Mutating a nanobody against NrdR

The target is the transcriptional repressor NrdR from Heyndrickxia coagulans.

Target sequence: MEETPLIVVKKDGNREEFNREKILRGLIKACEKRPVSLDQLEKISMEIEKEIRRQGYTEVSSTLIGEMVMDRLSKVDEVAYVRFASVYRQFKDLNVFLDELKELLNKNA

Starting nanobody, numbered sequentially along the chain: EVQLVESGGGLVQAGESLRLSCAASGSISSFSEMGWYRQPPGKQREGVAAITSEGIKSYAESVKGRFAISKANAKNTVYLQMNSLRPEDTAVYYCKVWKFGSKYWGQGTQVTVSS

The predicted pose of the binder on its target:
Amino acid sequence: MEETPLIVVKKDGNREEFNREKILRGLIKACEKRPVSLDQLEKISMEIEKEIRRQGYTEVSSTLIGEMVMDRLSKVDEVAYVRFASVYRQFKDLNVFLDELKELLNKNA
Amino acid sequence: EVQLVESGGGLVQAGESLRLSCAASGSISSFSEMGWYRQPPGKQREGVAAITSEGIKSYAESVKGRFAISKANAKNTVYLQMNSLRPEDTAVYYCKVWKFGSKYWGQGTQVTVSS
């Protein structure tokens, strides 16, 4: 089964080839000392790649990838989700961050 | 709570243009990515175009050069300009946004392209 090239466009506009291992490393870091198995994280990384390729894009933003990671982490471990989100969203205002977290908690309640 | 309303769909002839709009109930500056997806008859929903809050745009290969995504933050609206339409573009077009790992979908607008 042949893989087509998939390009990631980063927030600064720079482009690099899609690398599932970078997603997995980010997941491992976010889940450090959390009760989440490596097998779960590998499955998440593979599912994200599969879905992006199914959608027909040849270029995707790193932002979309980050959102897909956050979507799955929010269902697995909320602390890991917060760790990941804090790095990917780069909030400039603490109140904005707190408001977003409140929305997340209300949604999961 | 995010509500999305698509508009601008309709019936057109091949080669014509349409402009879709997606109006959001909240500020679109709070969304990290906004995009358009479509579901052709009898097929799975597929990606069409996306734009990040920073303005980075992505397109499906089948629409590159024909479709253009844009946004107007002041109007809380995301647009899809569809030029040189083909019968293969016939589908229900959905607006989708991402906010903090949550995804929100509109109800969809029908686009039909006759030959």

Every structure and every effect on binding described here comes from computation, with no experimental measurement behind it.

Taking the starting nanobody as the baseline, what is the effect of isoleucine in place of Trp98, in CDR3?

Result: The mutation is predicted to impair binding severely. Trp98 lies against the target's Leu64, Glu67, Met68 and Asp71, along one helix, whereas the variant cannot be placed on the target with confidence. A small branched side chain probably cannot cover the surface that the broad indole ring does. Trp98 stays.

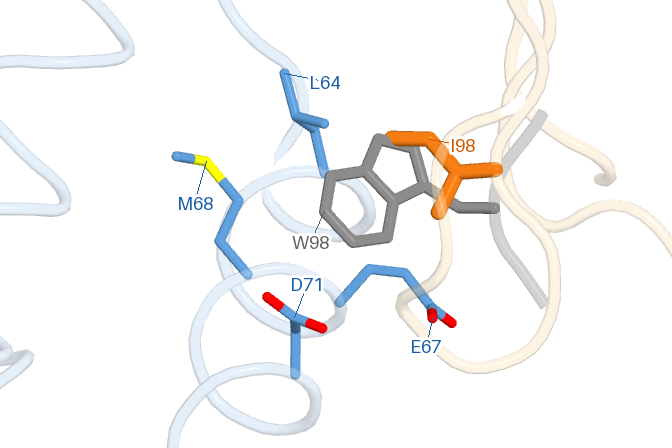
Isoleucine in place of Trp98 beside target Leu64, Glu67, Met68 and Asp71, with the old side chain gray, the new one orange and target residues blue. These views use one predicted model apiece and draw its polar contacts as dashes; the text goes by what most predictions agree on, which may be fewer bonds.

What about threonine in place of Tyr59, in CDR2?

Result: Predicted binding is essentially unchanged. Tyrosine only grazes the target's Tyr57 and Thr58, and threonine still grazes Tyr57, so there seems to be little to lose here. The baseline keeps its tyrosine.

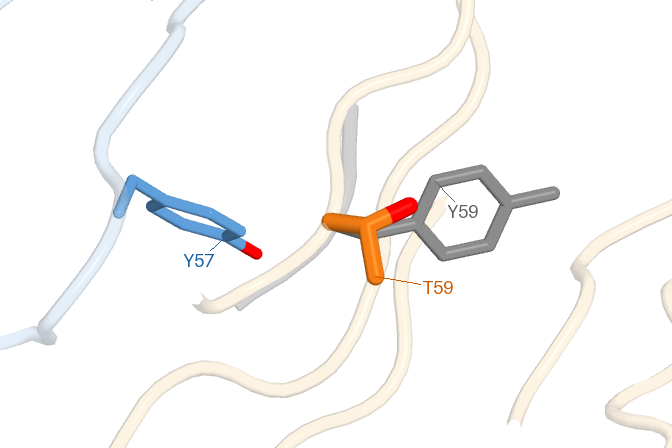
Threonine in place of Tyr59, with target Tyr57.

How does a variant fare with phenylalanine in place of Tyr59 and tyrosine in place of Phe100, in CDR3?

Result: The pair is computed to be favorable. Phe59 makes the same glancing contacts as before. Tyr100 retains the backbone hydrogen bonds to the target's Glu67 and Tyr81 and the packing against its Arg89, Phe91 and Glu100, while giving up Ala85 and adding a hydrogen bond to Arg89. A ring with a polar tip plausibly suits this partly charged site, although neither mutation is tested alone. Both enter the baseline.

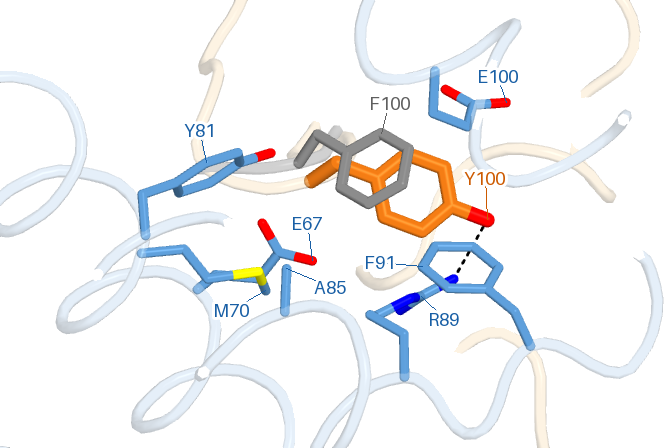
Tyrosine in place of Phe100, with target residues including Glu67, Tyr81, Arg89, Phe91 and Glu100.

What follows from histidine in place of Trp98?

Result: This variant is predicted to impair binding. Histidine reaches the target's Leu64 and Glu67 but loses Met68 and Asp71, suggesting that a small aromatic ring spans too little of the helix. The mutation is set aside.

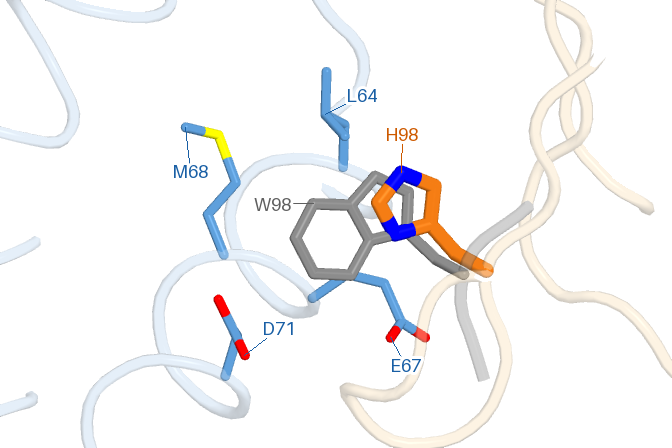
Histidine in place of Trp98, with target Leu64, Glu67, Met68 and Asp71.

And methionine in place of Trp98?

Result: It is computed to be unfavorable. Of tryptophan's partners on the target, only Glu67 remains, and a new hydrogen bond from binder Lys64 to target Thr58 does not make up the difference. A flexible hydrophobic chain appears to be a poor substitute for a wide, flat ring. Trp98 remains.

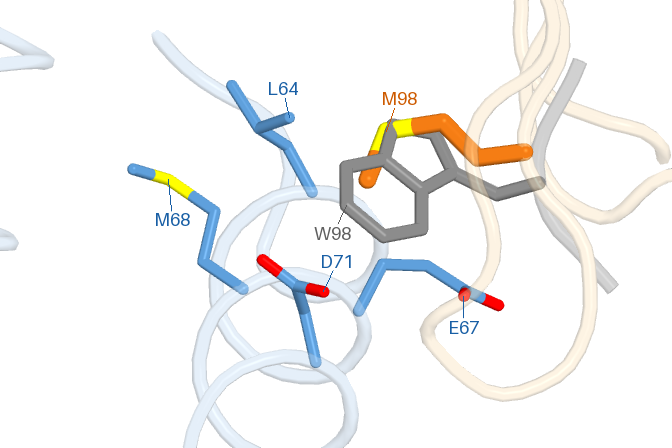
Methionine in place of Trp98, with target Leu64, Glu67, Met68 and Asp71.

What happens with asparagine in place of Gly101, in CDR3?

Result: The mutation is computed to be strongly unfavorable. The glycine backbone hydrogen-bonds to the target's Glu67, and with asparagine no reliable complex emerges. There may be no room for a side chain, or the loop may need a backbone shape that glycine adopts most easily. Glycine is retained.

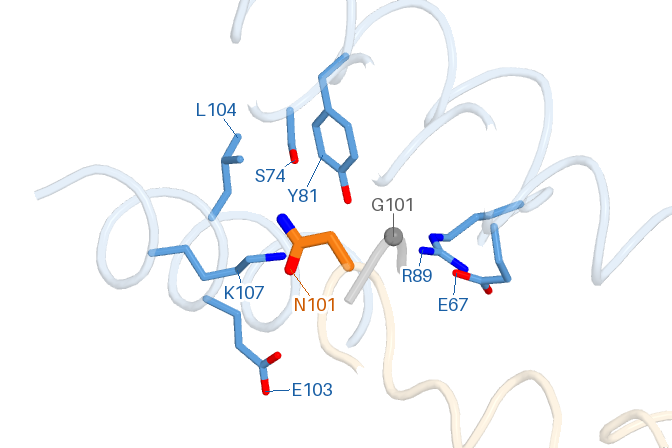
Asparagine in place of Gly101, with target residues including Glu67, Tyr81, Arg89 and Lys107.

How does threonine in place of Glu54, in CDR2, compare with the baseline?

Result: It is predicted to impair binding. The glutamate rests against the target's Lys11, while threonine has no lasting contact, though binder Ser102 gains a hydrogen bond to target Lys107. Glutamate's length, and perhaps its negative charge near the lysine, seem useful. Glu54 stays.

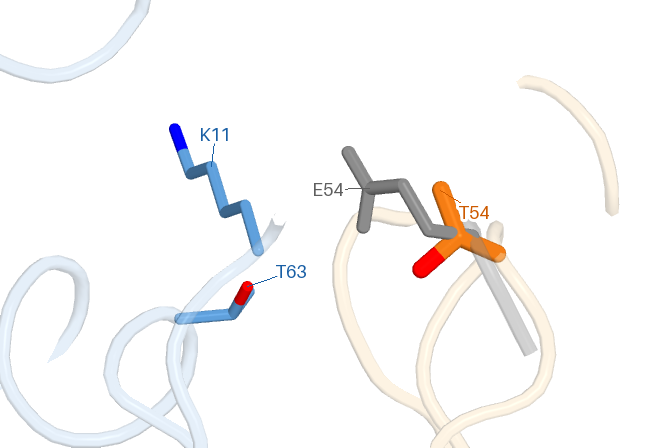
Threonine in place of Glu54, with target Lys11 and Thr63.

What does arginine in place of Lys99, in CDR3, do?

Result: This mutation is predicted to improve binding. Arginine keeps lysine's packing and salt bridge with the target's Glu100 and also reaches its Val96. The binder's Ser102 and Tyr104 gain hydrogen bonds to that same glutamate. The broader guanidinium group may help organize a polar network around it. Arg99 joins the baseline.

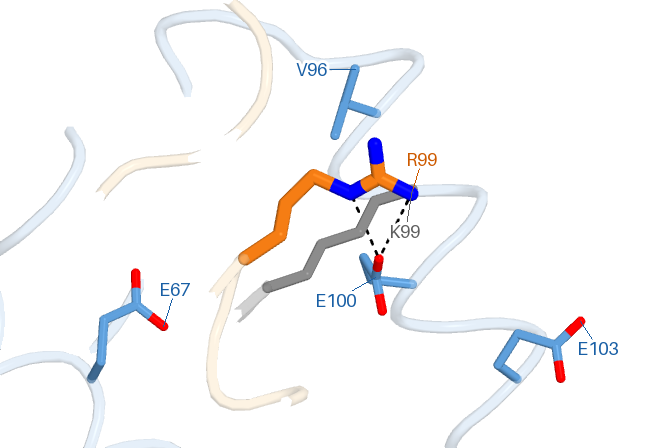
Arginine in place of Lys99, with target Glu67, Val96, Glu100 and Glu103.

What if the binder carries tyrosine in place of both Trp98 and Arg99?

Result: Together these mutations are predicted to impair binding greatly. Tyr98 covers the target's Leu64 and Glu67 but misses Met68 and Asp71. Tyr99 merely brushes Glu67, giving up the salt bridge to target Glu100 and the contact with Val96. The binder's Ser102 and Tyr104 lose their hydrogen bonds to that glutamate, and its Tyr100 loses contact with target Phe97. Both mutations probably contribute, in unknown shares, and neither is kept.

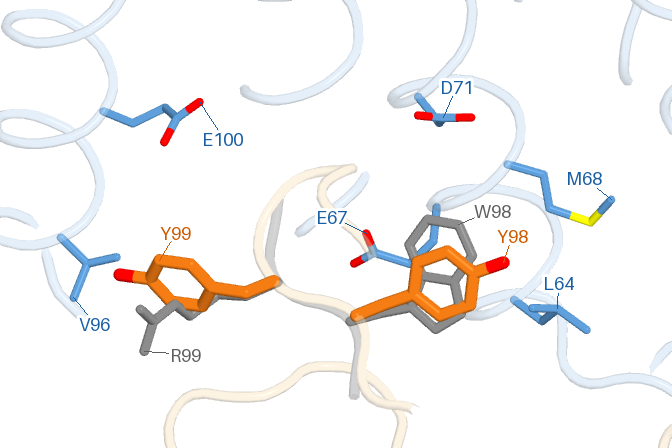
Tyrosine in place of Trp98 and Arg99, with target residues including Leu64, Glu67, Met68, Asp71 and Glu100.

What comes of tyrosine in place of Ser58, in CDR2?

Result: The change is computed to be favorable. Serine touches only the target's Tyr57, whereas tyrosine also lies against Glu59, Val60 and Ser61 on a strand and Leu64 on the next helix. In the framework, binder Gln44 gains packing against target Arg54, and binder Ala60 against target Tyr57. The ring appears to fill space that serine leaves open. Tyr58 is carried forward.

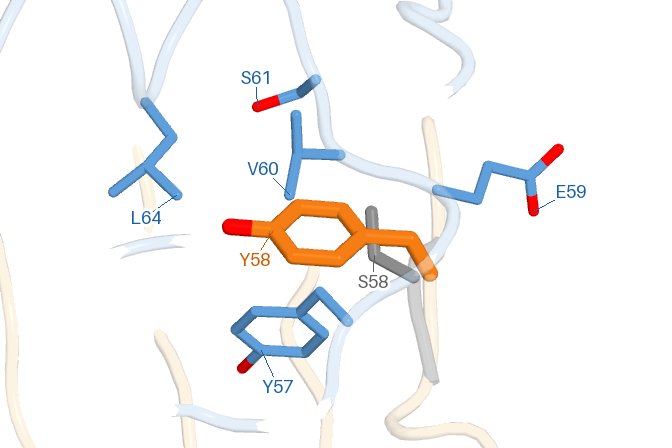
Tyrosine in place of Ser58, with target Tyr57, Glu59, Val60, Ser61 and Leu64.

What is the effect of tyrosine in place of Glu33, in CDR1, combined with phenylalanine in place of Tyr100?

Result: The combination is computed to be highly unfavorable. In the baseline, Glu33 hydrogen-bonds to the target's Ser61 and packs against its Leu64, while Tyr100 now sits against the target's Arg89, Val96, Phe97 and Glu100. The variant has no dependable binding arrangement. Since the starting design accommodates Phe100, position 33 is the likelier cause, but this pair cannot establish that. Both mutations are dropped.

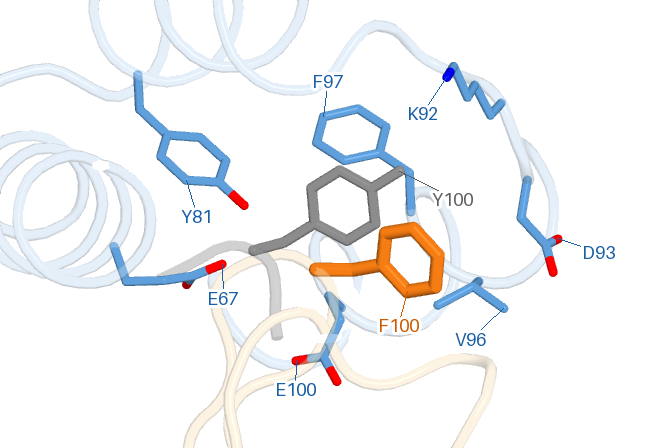
Phenylalanine in place of Tyr100, overlaid on the baseline's pose, with target residues including Glu67, Tyr81, Val96, Phe97 and Glu100.

What about serine in place of Glu33 on its own?

Result: A large impairment of binding is predicted. Again the model finds no convincing placement, so changing this position is enough to unsettle the complex. Serine can form hydrogen bonds, but it is uncharged and probably too short to reach the target's Ser61 and Leu64 as glutamate does. Glu33 stays.

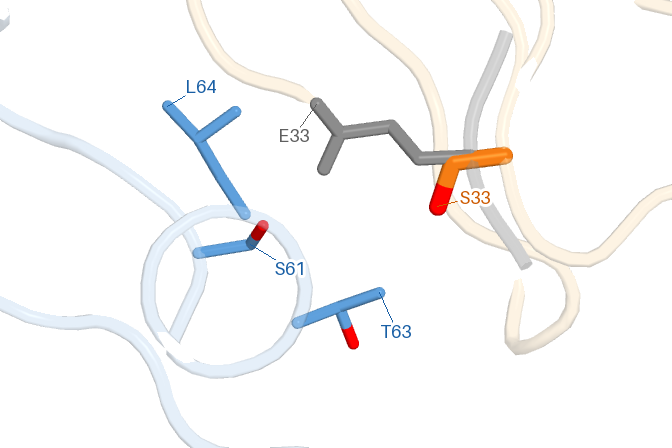
Serine in place of Glu33, overlaid on the baseline's pose, with target Ser61, Thr63 and Leu64.

How does aspartate in place of Tyr58 fare?

Result: The mutation is predicted to impair binding. Aspartate still touches the target's Tyr57 and Val60 and forms a hydrogen bond to the backbone of Ser61, but it loses Leu64 and brings a negative charge near Glu59. Binder Gln44 stops packing against target Arg54, while binder Ser32 gains packing against target Glu67. Reduced coverage and charge repulsion probably outweigh the gains. The baseline keeps Tyr58.

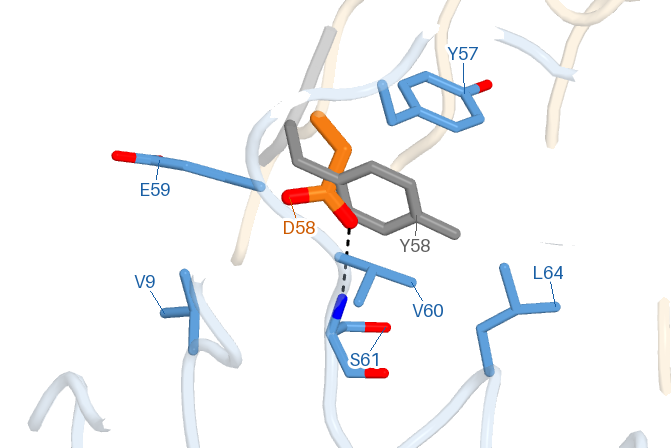
Aspartate in place of Tyr58, with target residues including Tyr57, Glu59, Val60, Ser61 and Leu64.

And arginine in place of Tyr58?

Result: This too is computed to be unfavorable. Arginine touches only the target's Tyr57 and forms no salt bridge with Glu59. The binder's Gln44 and Ala60 lose their packing, and its Glu61 loses a backbone hydrogen bond to target Gly56, although Ser32 again packs against target Glu67. With neither charge matching tyrosine, the site seems to favor the ring's shape. Tyr58 remains.

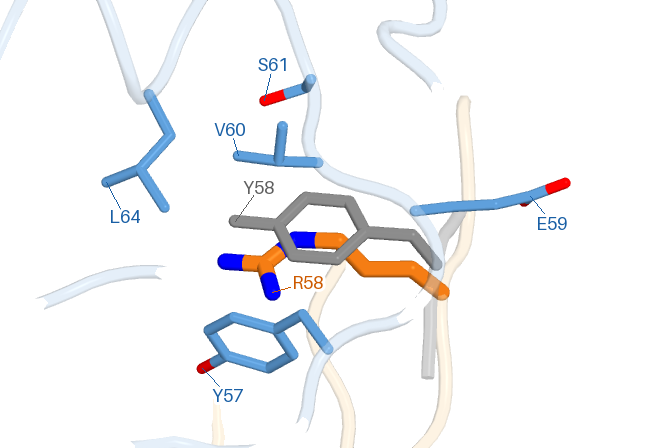
Arginine in place of Tyr58, with target Tyr57, Glu59, Val60, Ser61 and Leu64.

What does tryptophan in place of Phe59 do?

Result: The mutation is computed to be about neutral. Phenylalanine skims the target's Tyr57, and tryptophan adds only a faint contact with its Glu59. As with threonine earlier, side-chain size seems to matter little at this peripheral position. Phe59 is retained.

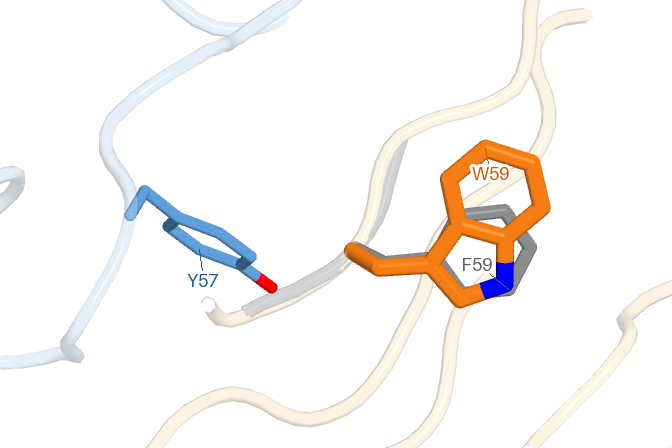
Tryptophan in place of Phe59, with target Tyr57.

What happens with aspartate in place of Ser30, in CDR1, together with isoleucine in place of Trp98?

Result: The pair is predicted to impair binding. Asp30 loses serine's marginal contact with target Val96. Ile98 settles against the target's Thr63, Leu64 and Glu67, leaving Met68 and Asp71. Nearby contacts rearrange: binder Lys96 gains a salt bridge to target Glu67, binder Ser32 loses its hydrogen bond to that residue, and binder Glu33 shifts its packing from target Leu64 to Thr63.

The loss fits the other replacements of Trp98, though Asp30 may contribute. The contacts do not explain why isoleucine yields a modelled complex here when it did not in the starting design. Neither mutation is kept.

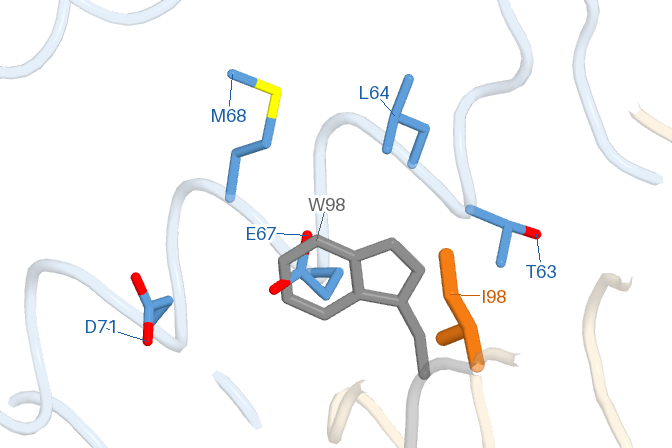
Isoleucine in place of Trp98, with target Thr63, Leu64, Glu67, Met68 and Asp71.

What follows from threonine in place of Gly101?

Result: Threonine is predicted to impair binding sharply. As with asparagine, the variant has no trustworthy position on the target. Two different side chains giving the same outcome suggests that glycine's small size or backbone freedom enables its hydrogen bond to target Glu67. Gly101 stays.

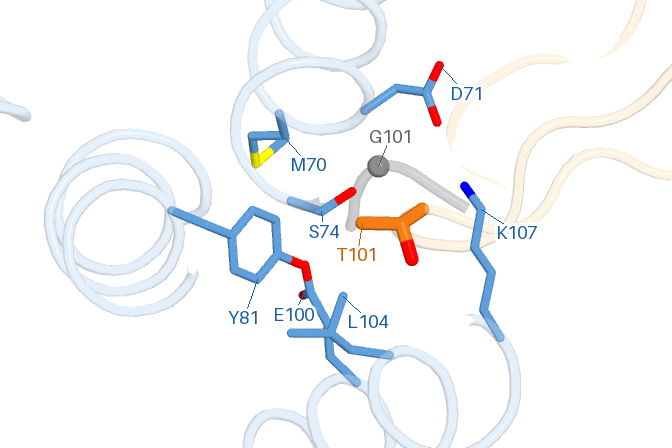
Threonine in place of Gly101, with target residues including Met70, Asp71, Ser74 and Tyr81.

How does a variant fare with lysine in place of Arg99 and threonine in place of Ser102, both in CDR3?

Result: These mutations are computed to be unfavorable together. Lys99 forms its salt bridge with the target's Glu103 instead of Glu100, and Thr102 trades a hydrogen bond to target Glu100 for a hydrogen bond and packing with Lys107. Binder Tyr100 also loses the target's Val96 and Phe97. Relief of a like-charge contact between binder Lys103 and target Lys75 does not compensate. The outcome agrees with the earlier preference for arginine, but threonine's own effect is not isolated. The baseline stands.

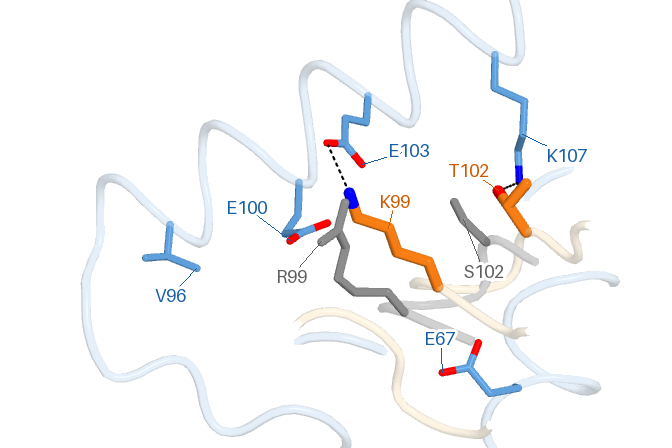
Lysine in place of Arg99 and threonine in place of Ser102, with target residues including Val96, Glu100, Glu103 and Lys107.

The best design overall carries tyrosine in place of Ser58, phenylalanine in place of Tyr59, arginine in place of Lys99 and tyrosine in place of Phe100. It is predicted to bind far better than the starting nanobody, with a confidently modelled interface.

Final sequence: EVQLVESGGGLVQAGESLRLSCAASGSISSFSEMGWYRQPPGKQREGVAAITSEGIKYFAESVKGRFAISKANAKNTVYLQMNSLRPEDTAVYYCKVWRYGSKYWGQGTQVTVSS

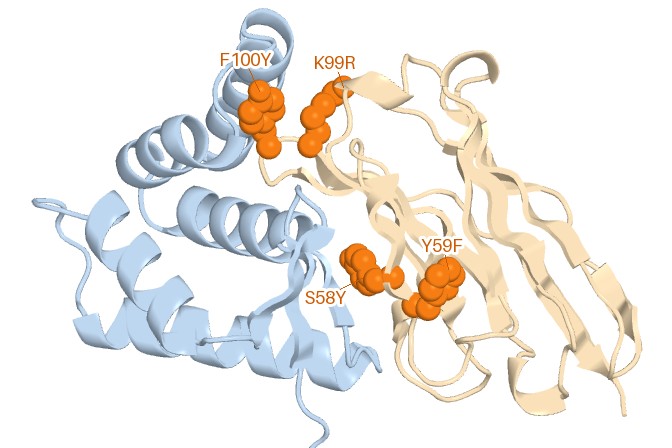
The whole final complex, with the target pale blue, the binder pale orange and the side chains that differ from the start shown as orange spheres.

Against this target, the predictions favor a CDR3 with tryptophan at 98 to span the helix from Leu64 to Asp71, arginine at 99 to pair with the target's Glu100, and glycine at 101 for a close backbone approach to the target's Glu67. Binder position 100 packs an aromatic ring against the target's Arg89, Val96 and Phe97, with tyrosine favored only as part of a pair of mutations.

Outside CDR3, they favor glutamate at binder position 33 to reach the target's Ser61, glutamate at 54 beside its Lys11, and tyrosine at 58 to cover the patch from its Tyr57 to Leu64. Framework hydrogen bonds to the target's Arg54, Gln55 and Gly56 complete the modelled interface, though they are not tested directly, and binder position 59 appears tolerant. The changes to avoid, on these predictions, are a smaller residue at 98, a side chain at 101, a shorter one at 33 or 54, and a charge in place of the ring at 58.